# Mutating a nanobody against a bacterial sorting domain

This site asks a binder to cover a stretch of β-strands and the loops beside them. It mixes aromatic and aliphatic side chains with polar and charged ones, so a partner must bury greasy surface without stranding groups that need hydrogen bonds. The target is a bacterial secretion system C-terminal sorting domain-containing protein, and the binder is a 120-residue nanobody.

Target sequence: MEKIYDALLAGDPSDAVVASEYILGSAYPNPFNPETSLTLALPQTARADVIVYNAMGRQVAVLNQGILPAGQHNLVFNGSNLSSGVYFVTAQIAGQTSQVQKIVLMK

Starting nanobody: QVQLQESGGGLVQAGGSLRLSCAASGSSSNFALMGWYRQAPGKQRELVAAIFLAGKALYANSVKGRFTISRDNAANTVYLQMNSLKPEDTAVYYCNVIRFEDISDNSEYWGQGTQVTVSS

Here is the predicted structure of the unmutated complex.
């Protein structure tokens, strides 16, 4: 791979940034106050729905919902108007990758 | 310390059904999130379904309409009813649970896994 992250292998072509897998990276910082960032890696243009729920399962944020181009995308979650506690970032990527990660807001 | 016991895996023909169970012991409190992941050979582990304490369920798009997750909070047990199984559902299925308020890295627990094999 030949882009932001040279450790990634170029598939066939030539491309600028080539992720090898559909991945939502770990939130950093975590714990956070009040903002954290996640890197979304897409090997191809794809739909990525990234939604944050509180510990009771209520949706509190949408970080992305729709199609994004191939490459790396920085998603920011801001908890300024939320209570300290546990939150879950969920991701449905390209209809085939599903992830959940726990993040902790500590004001 | 939490211990997870999975059961219900096995071999089934395409179109068949299985029900997975996972009982958590060693915790006096309920979990914020209980769920199932799966990993097929050569693939990364992926979320199949998760269910919050209050009953909100999340599903991977590949299993929506075919799988149903549920939990029994009194028994600290999570279930996965798997209907209309396809060969591509073949994987090791792992139970996963996550505590509410623990800010430490020790808030998430994994089972040992149970094999599900769907023959064509």
């Amino acid at each position: 791979m030949e882009k932001i992250y040279d450790a990634l292998l170029a598939g066939d072509p030539s491309d600028a940034v080539v992720a090898s897998e559909y991945i939502l990276g770990s939130a950093y910082p975590n714990p956070f106050n009040p903002e954290t960032s996640l890197t979304l890696a897409l090997p191809q243009t794809a739909r990525a729905d990234v939604i944050v729920y509180n510990a009771m399962g209520r949706q509190v944020a949408v970080l992305n919902q729709g199609i994004l181009p191939a490459g790396q995308h920085n998603l920011v979650f801001n908890g300024s108007n939320l209570s300290s506690g546990v939150y879950f970032v969920t991701a449905q990527i390209a209809g085939q990758t599903s992830q959940v990660q726990k993040i902790v807001l500590m004001k | 310390q939490v211990q997870l016991q999975e059961s219900g895996g096995g071999l089934v023909q395409a179109g068949g059904s299985l029900r997975l169970s996972c009982a958590a012991s060693g915790s006096s409190s309920n979990f914020a999130l209980m769920g199932w992941y799966r990993q097929a050979p050569g693939k990364q582990r992926e979320l199949v379904a998760a269910i919050f304490l209050a009953g909100k369920a999340l599903y991977a798009n590949s299993v929506k309409g075919r799988f149903t997750i549920s939990r029994d909070n009194a028994a600290n047990t999570v279930y996965l009813q798997m209907n209309s199984l396809k060969p591509e559902d073949t994987a090791v299925y792992y139970c996963n649970v996550i505590r509410f308020e623990d800010i430490s890295d020790n808030s998430e627990y994994w089972g040992q896994g149970t094999q599900v094999t769907v023959s064509s």

All structures and binding effects here are computed, and none has been measured. Numbering runs sequentially along each chain and follows no antibody scheme. Every mutation is in the binder, and each step is built on and compared with the current lead, initially the starting nanobody.

## Step 1: Glu101Val

Binder Glu101, in CDR3, only grazes target Val86. If Glu101Val is tested, it should come out about level with the current lead, so it is not kept. Valine finds no lasting contact, suggesting that this position contributes little with either side chain.

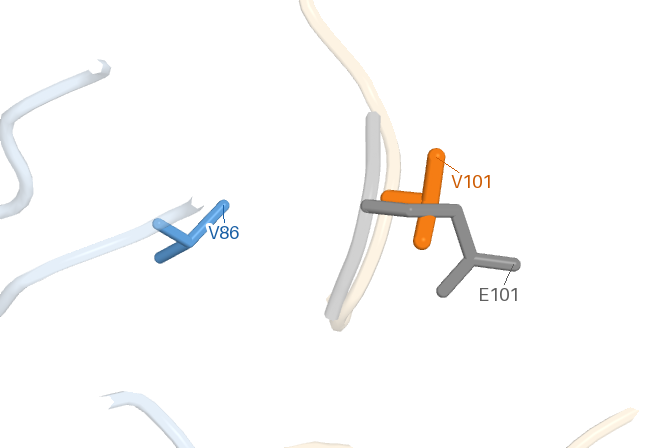
Glu101Val beside target Val86, with the old side chain gray, the new one orange and target residues blue. The close-ups each come from a single predicted structure, whose polar contacts are dashed; only those that persist from model to model count as bonds in the text.

## Step 2: Ile103Trp

Binder Ile103, also in CDR3, rests against target Val104 and Met106. Ile103Trp renders the binder neither more nor less potent in the prediction and is set aside. Tryptophan reaches the same partners, so this hydrophobic patch seems to accept extra bulk without rewarding it.

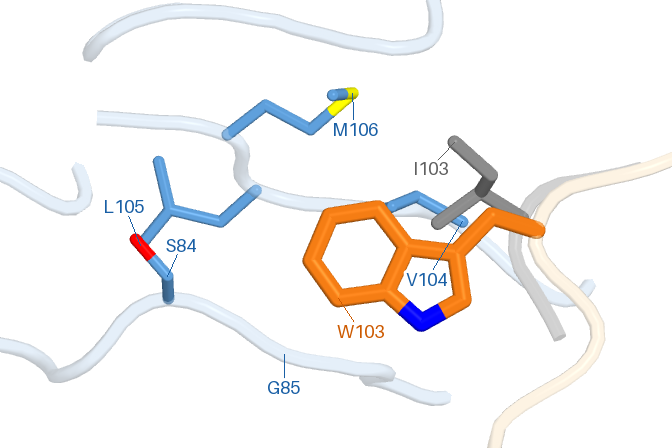
Ile103Trp with target Ser84, Gly85, Val104, Leu105 and Met106.

## Step 3: Phe52Leu

Binder Phe52, in CDR2, nestles among target Tyr53, Ala55, Met56, Gly57 and Phe88. With Phe52Leu, predicted binding deteriorates sharply versus the current lead, and phenylalanine stays. The variant cannot be placed reliably on the target. Leucine is hydrophobic too, but probably lacks the broad, flat face needed to span these residues.

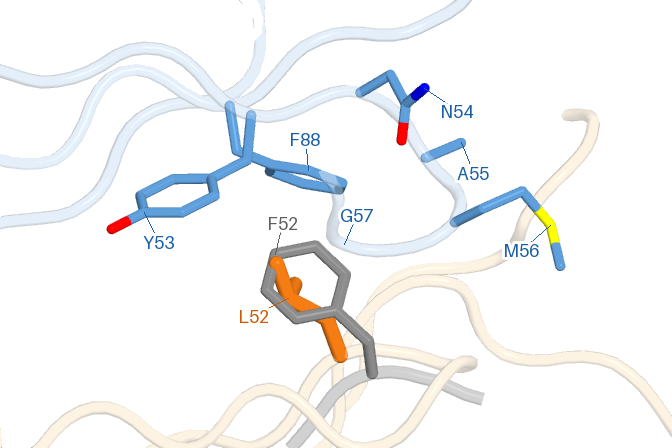
Phe52Leu with target Tyr53, Ala55, Met56, Gly57 and Phe88.

## Step 4: Tyr59Phe

Binder Tyr59, in CDR2, hydrogen-bonds to target Gln92 through its backbone. Introduced into the current lead, Tyr59Phe produces no net change in predicted binding and is not adopted. The backbone bond survives, as it needs no side-chain hydroxyl. Binder Asn61 loses its own backbone bond to target Gln92, at no evident cost.

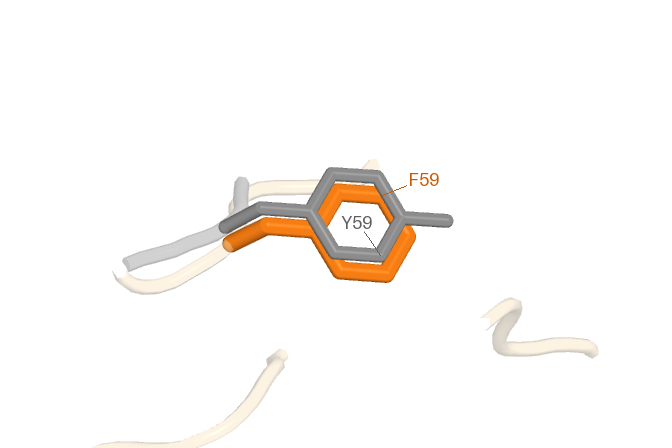
Tyr59Phe, with no target residue close enough to be drawn.

## Step 5: Ile98Leu

Binder Ile98, in CDR3, lies against target Phe88 and Lys102. In the model, Ile98Leu renders the binder less sticky toward the target, so it is dropped. Leucine keeps Phe88 but loses Lys102, which instead gains hydrogen bonds to the backbones of binder Arg99 and Glu101. These apparently do not compensate, and isoleucine's β-branched shape may simply fit better.

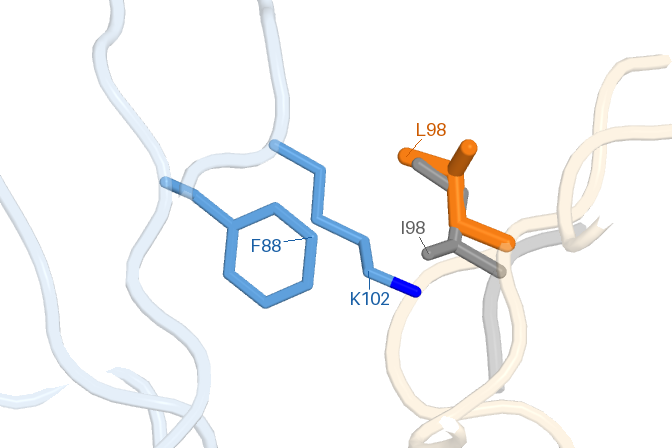
Ile98Leu with target Phe88 and Lys102.

## Step 6: Phe52Val

This mutation puts a small, branched side chain in place of the ring that meets target Tyr53, Phe88 and the Ala55–Gly57 loop. If Phe52Val is tested, it should come out far behind the current lead, which stands. No dependable binding geometry emerges. Valine presumably leaves even more of the ring's space empty than leucine does.

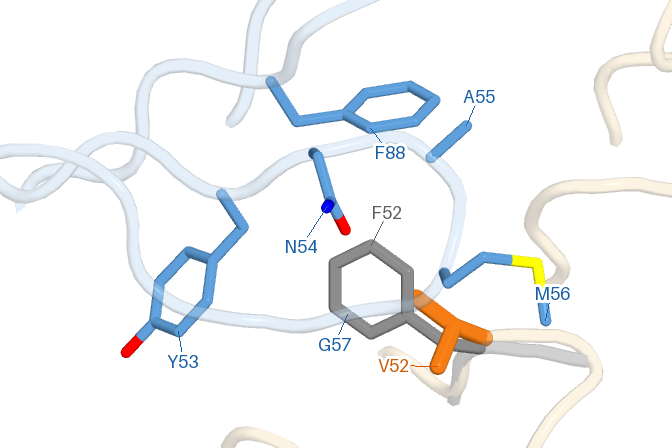
Phe52Val laid onto the earlier design's pose, with target Tyr53, Ala55, Met56, Gly57 and Phe88.

## Step 7: Leu58Val/Glu101Trp/Ser107Tyr

Binder Leu58, in CDR2, contacts target Tyr53 and Thr90. In CDR3, Glu101 skims target Val86 and Ser107 hydrogen-bonds to target Lys102. The combination renders the binder far less potent in the prediction and is discarded. Its placement is too uncertain to read contacts from. Shortening Leu58 or crowding CDR3 with aromatics could be responsible, but the effects cannot be separated.

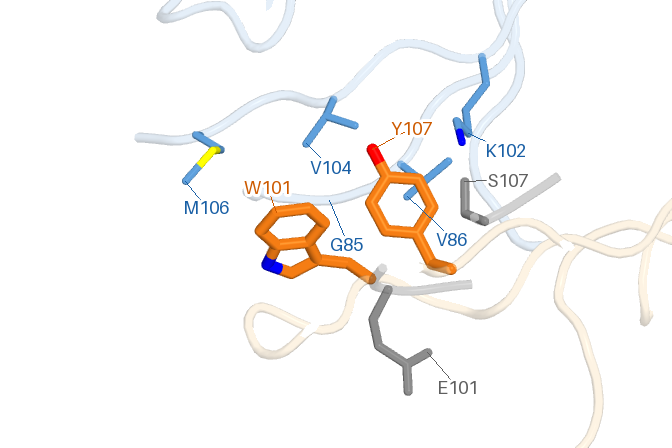
Glu101Trp and Ser107Tyr with target Gly85, Val86, Lys102, Val104 and Met106.

## Step 8: Phe52His

Histidine offers another aromatic ring where binder Phe52 meets target Tyr53, Phe88 and the Ala55–Gly57 loop. With Phe52His, modelled binding deteriorates steeply, and the current lead is retained. The complex has no trustworthy arrangement. Aromaticity alone seems insufficient, perhaps because imidazole is smaller and its polar nitrogens are costly to bury.

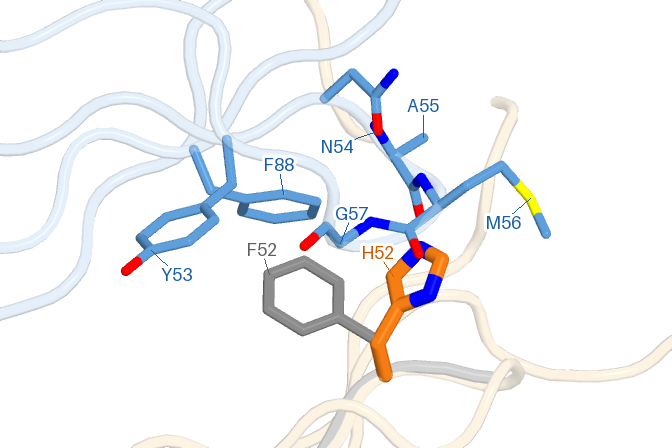
Phe52His laid onto the earlier design's pose, with target Tyr53, Ala55, Met56, Gly57 and Phe88.

## Step 9: Phe52Tyr

Tyrosine adds just a hydroxyl to the ring seated between target Tyr53, Phe88 and the neighbouring loop. Introduced into the current lead, Phe52Tyr produces a large loss in predicted binding and is rejected. Again the binder finds no convincing placement. The hydroxyl may lack room or a partner. Together, the substitutions at 52 suggest a snug, nonpolar pocket matched to phenylalanine.

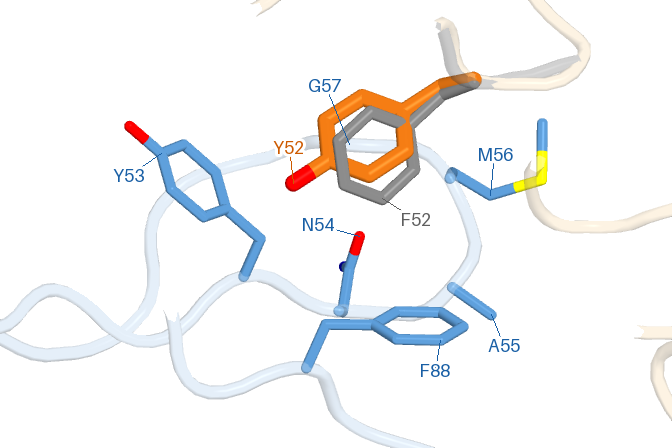
Phe52Tyr laid onto the earlier design's pose, with target Tyr53, Ala55, Met56, Gly57 and Phe88.

## Step 10: Arg99Ser/Phe100Leu/Ile103Pro

In CDR3, binder Arg99 brushes target Lys102, Phe100 covers target Ala55 and Met56, and Ile103 meets target Val104 and Met106. The modelled variant is about as sticky as the current lead and is not carried forward. Ser99 makes no persistent contact, Leu100 keeps only Ala55, and Pro103 lightly touches Lys102 and Val104. Either the lost packing matters little or opposing effects cancel.

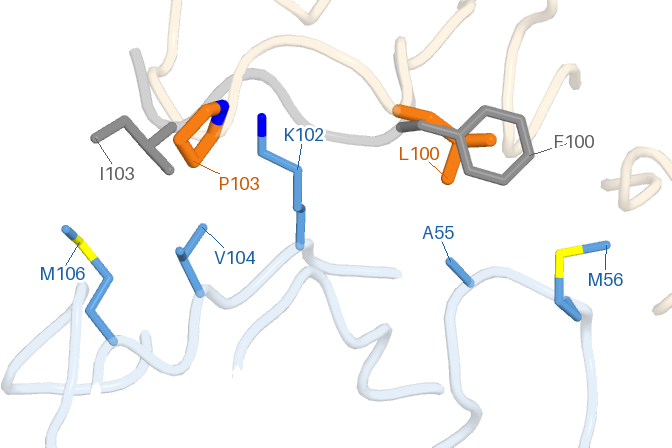
Phe100Leu and Ile103Pro with target Ala55, Met56, Lys102, Val104 and Met106.

## Step 11: Ser107Glu

Binder Ser107 forms a hydrogen bond with target Lys102. If Ser107Glu is tested, it should come out roughly level with the current lead, so serine remains. Glutamate could in principle pair with lysine, but it holds no contact here. The serine's bond therefore looks dispensable, and a nearby opposite charge does not guarantee a salt bridge.

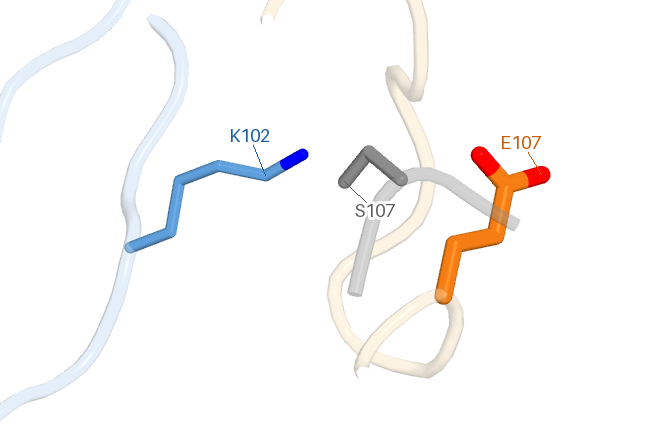
Ser107Glu with target Lys102.

## Step 12: Lys56Leu/Phe100Leu/Glu101Leu

Binder Lys56, in CDR2, sits at the fringe of target Tyr53 and Gly57. Phe100 lies against target Ala55 and Met56, while Glu101 just reaches target Val86. These mutations render the binder less potent in the prediction and are not kept.

Leu56 settles against Tyr53 and Gly57, Leu100 meets Ala55 and Val86, and Leu101 engages nothing consistently. Elsewhere, binder framework residue Leu47 loses its backbone pairing with target Ser98 and its contact with target Val100, and binder Asn61 loses its bond to target Gln92. Those losses may outweigh the local packing, though no individual mutation can be blamed.

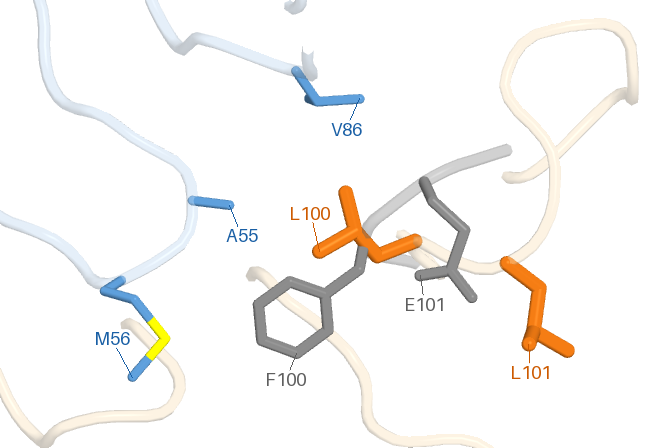
Phe100Leu and Glu101Leu with target Ala55, Met56 and Val86.

## Step 13: Leu53Ile

Binder Leu53, next to Phe52 in CDR2, has no sustained contact with the target. With Leu53Ile, predicted binding improves, and this variant becomes the current lead. Isoleucine rests against target Met56, although binder Asn61 gives up its backbone bond to target Gln92. Moving the branch closer to the backbone probably presents nonpolar surface where the methionine can reach it.

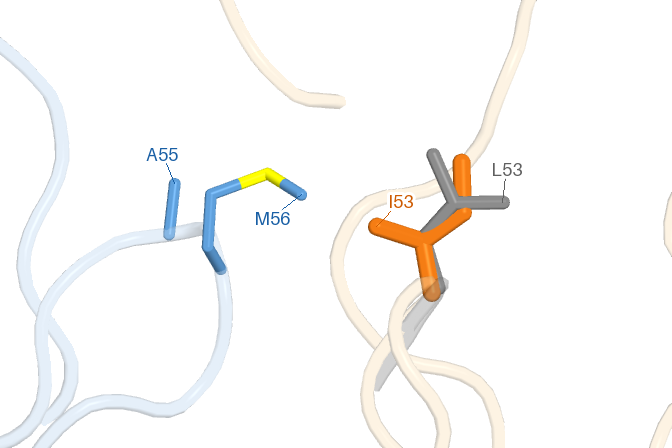
Leu53Ile with target Ala55 and Met56.

## Step 14: Ala32Glu/Ala54Leu/Ser107Tyr

Binder Ala32, in CDR1, sits against target Phe88. Ala54, in CDR2, grazes target Met56, and Ser107 hydrogen-bonds to target Lys102. Introduced into the current lead, the set produces a large loss in predicted binding and is discarded. No reliable complex is obtained. A carboxylate pressed against Phe88 is a plausible cause, but Ser107Tyr also appears in step 7, and none of these mutations is examined alone.

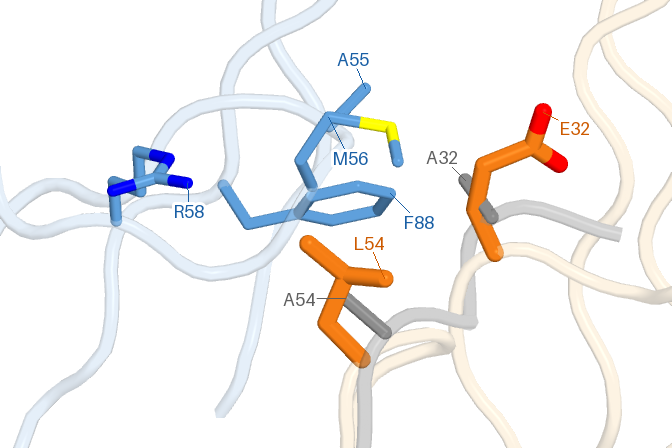
Ala32Glu and Ala54Leu with target Ala55, Met56, Arg58 and Phe88.

## Step 15: Ala54Asn/Ser104Thr/Asn106Ala

Binder Ala54 makes glancing contact with target Met56. In CDR3, Ser104 brushes target Lys102, and Asn106 has no regular partner. In the model, these mutations render the binder stickier toward the target, and all are carried into the new lead.

The binder settles into a different position. Its Asn54 pairs backbone to backbone with target Met56, hydrogen-bonds to the main chain of Met56 and Gly57, and lies against both. Binder Thr104 meets target Ser84, Val104 and Met106, while the backbone of binder Ala106 bonds to target Lys102. Binder Ile103 leaves target Val104 and Met106 for a backbone pairing with Val86, and binder Phe100 leaves target Met56. Satisfying exposed main-chain groups probably helps, but the gain belongs to the set as a whole.

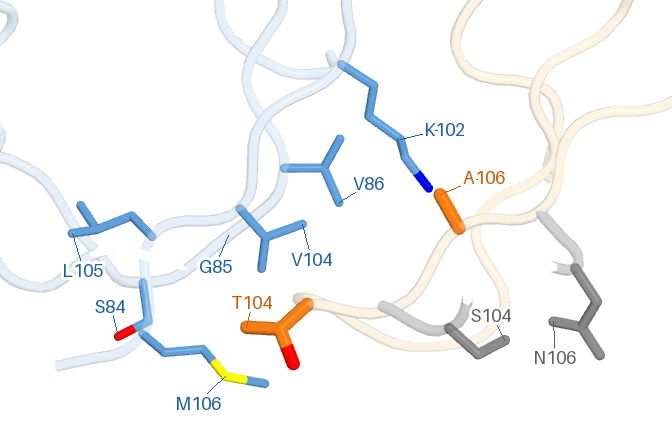
Ser104Thr and Asn106Ala with target Ser84, Val86, Lys102, Val104 and Met106, the old binder laid onto the new pose.

## Step 16: Leu33Ala/Asn54Arg/Glu108Asp

Binder Leu33, in CDR1, contacts target Phe88, and Asn54 bonds to the backbone of target Met56 and Gly57. Glu108, in CDR3, has no lasting partner. If this combination is tested, it should come out far behind the current lead, so it is dropped.

Ala33 only skims target Ala55, Arg54 holds no contact, and Asp108 forms a salt bridge with target Lys102. As the binder repositions, its Leu47 trades target Ser98 for Phe88 and Val100, and its Ala50 reaches Phe88. Binder Ala32 loses target Phe88, and Phe52 loses target Tyr53. The salt bridge seemingly cannot offset the disrupted packing and hydrogen bonds.

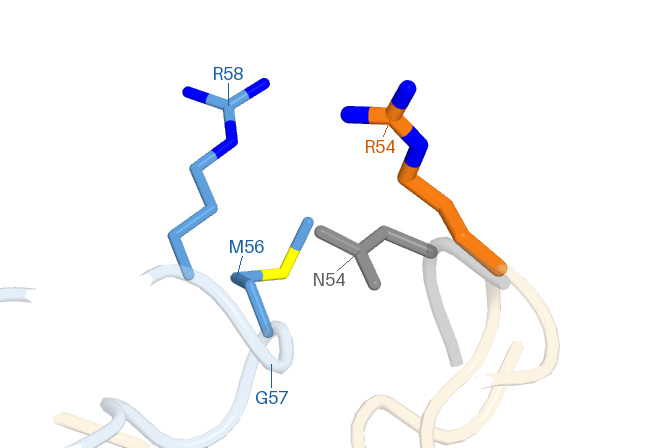
Asn54Arg with target Met56, Gly57 and Arg58.

## Step 17: Asn30Arg

Binder Asn30, in CDR1, does not engage the target consistently. Asn30Arg is predicted to render the binder neither more nor less potent and is not adopted. Arginine also finds no partner, so the position probably faces mostly solvent.

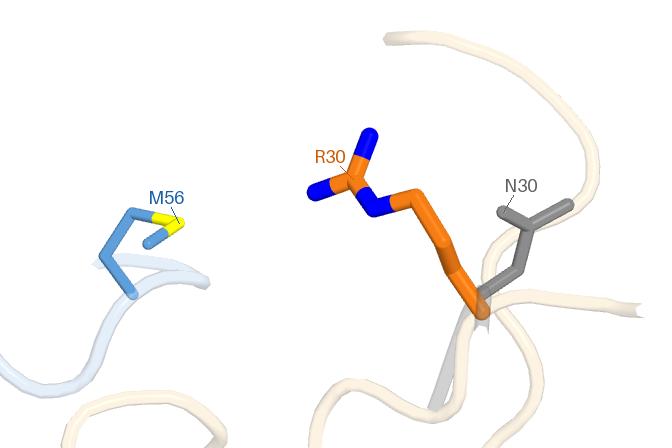
Asn30Arg with target Met56.

## Step 18: Asn54Asp

Aspartate has nearly the shape of binder Asn54, which lies against target Met56 and Gly57 and bonds to their backbone. With Asn54Asp, computed binding deteriorates greatly, so asparagine stays. The hydrogen bonds vanish, leaving only faint contact with target Met56, Gly57 and Arg58. Unlike an amide, a carboxylate cannot donate to backbone carbonyls and is expensive to desolvate, which likely explains the loss. This isolated change supports an important role for Asn54 in the current lead.

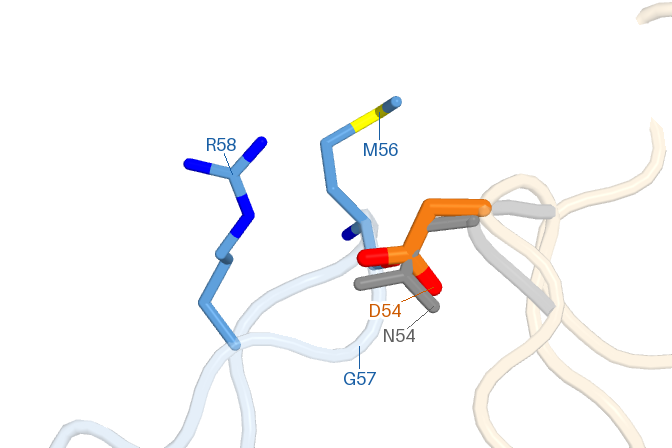
Asn54Asp with target Met56, Gly57 and Arg58.

## Step 19: Phe100Leu

In the current lead, binder Phe100 no longer holds a stable contact with the target. Introduced here, Phe100Leu produces a gain in predicted binding and is kept. Leucine fits against target Ala55 and Val86, and binder Ala32 also reaches Ala55. The smaller side chain probably suits the repositioned interface. The same mutation brings no overall gain in steps 10 and 12, where both its companions and the parent design differ.

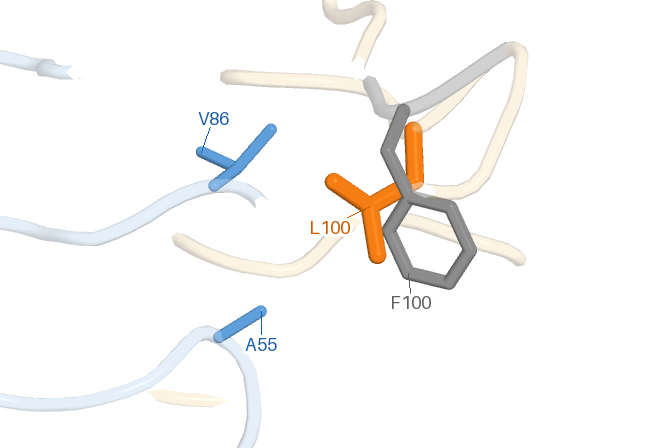
Phe100Leu with target Ala55 and Val86.

## The resulting design

The best design carries Leu53Ile/Ala54Asn/Phe100Leu/Ser104Thr/Asn106Ala. It is predicted to bind far better than the starting nanobody, and its interface is modelled with confidence.

Final nanobody: QVQLQESGGGLVQAGGSLRLSCAASGSSSNFALMGWYRQAPGKQRELVAAIFINGKALYANSVKGRFTISRDNAANTVYLQMNSLKPEDTAVYYCNVIRLEDITDASEYWGQGTQVTVSS

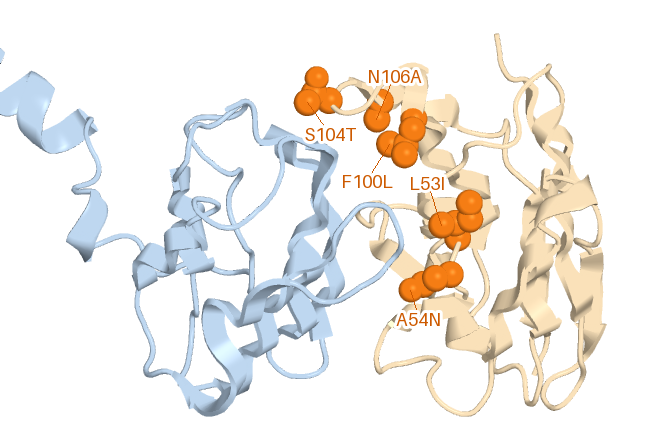
The final complex, with the target pale blue, the binder pale orange and side chains that differ from the start as orange spheres.

## What this target wants from a binder

The predictions favor a closely fitted nonpolar core around target Phe88, Tyr53 and the Ala55–Gly57 loop. Binder position 52 needs phenylalanine, with Ala32, Leu33 and Ile98 helping to cover target Phe88 and Leu58 meeting target Tyr53 and Thr90. Isoleucine is preferred to leucine at binder positions 53 and 98, and leucine suits position 100 in the final geometry.

Around that core, they favor hydrogen bonds involving main-chain atoms. Binder Asn54 supplies a neutral amide beside target Met56 and Gly57, while the backbones of binder Tyr59, Ile103 and Ala106 engage target Gln92, Val86 and Lys102, respectively. Binder Thr104 covers the patch around target Val104 and Met106, though its separate contribution is unknown.

The predictions argue against shrinking Phe52 or making it more polar, and against aspartate at binder position 54. Changes to binder Ala32, Leu33 and Leu58, or tyrosine at 107, deserve caution, although that evidence comes only from combinations. Adding charge at the rim or bulk at binder position 103 brings no predicted benefit in the variants tried.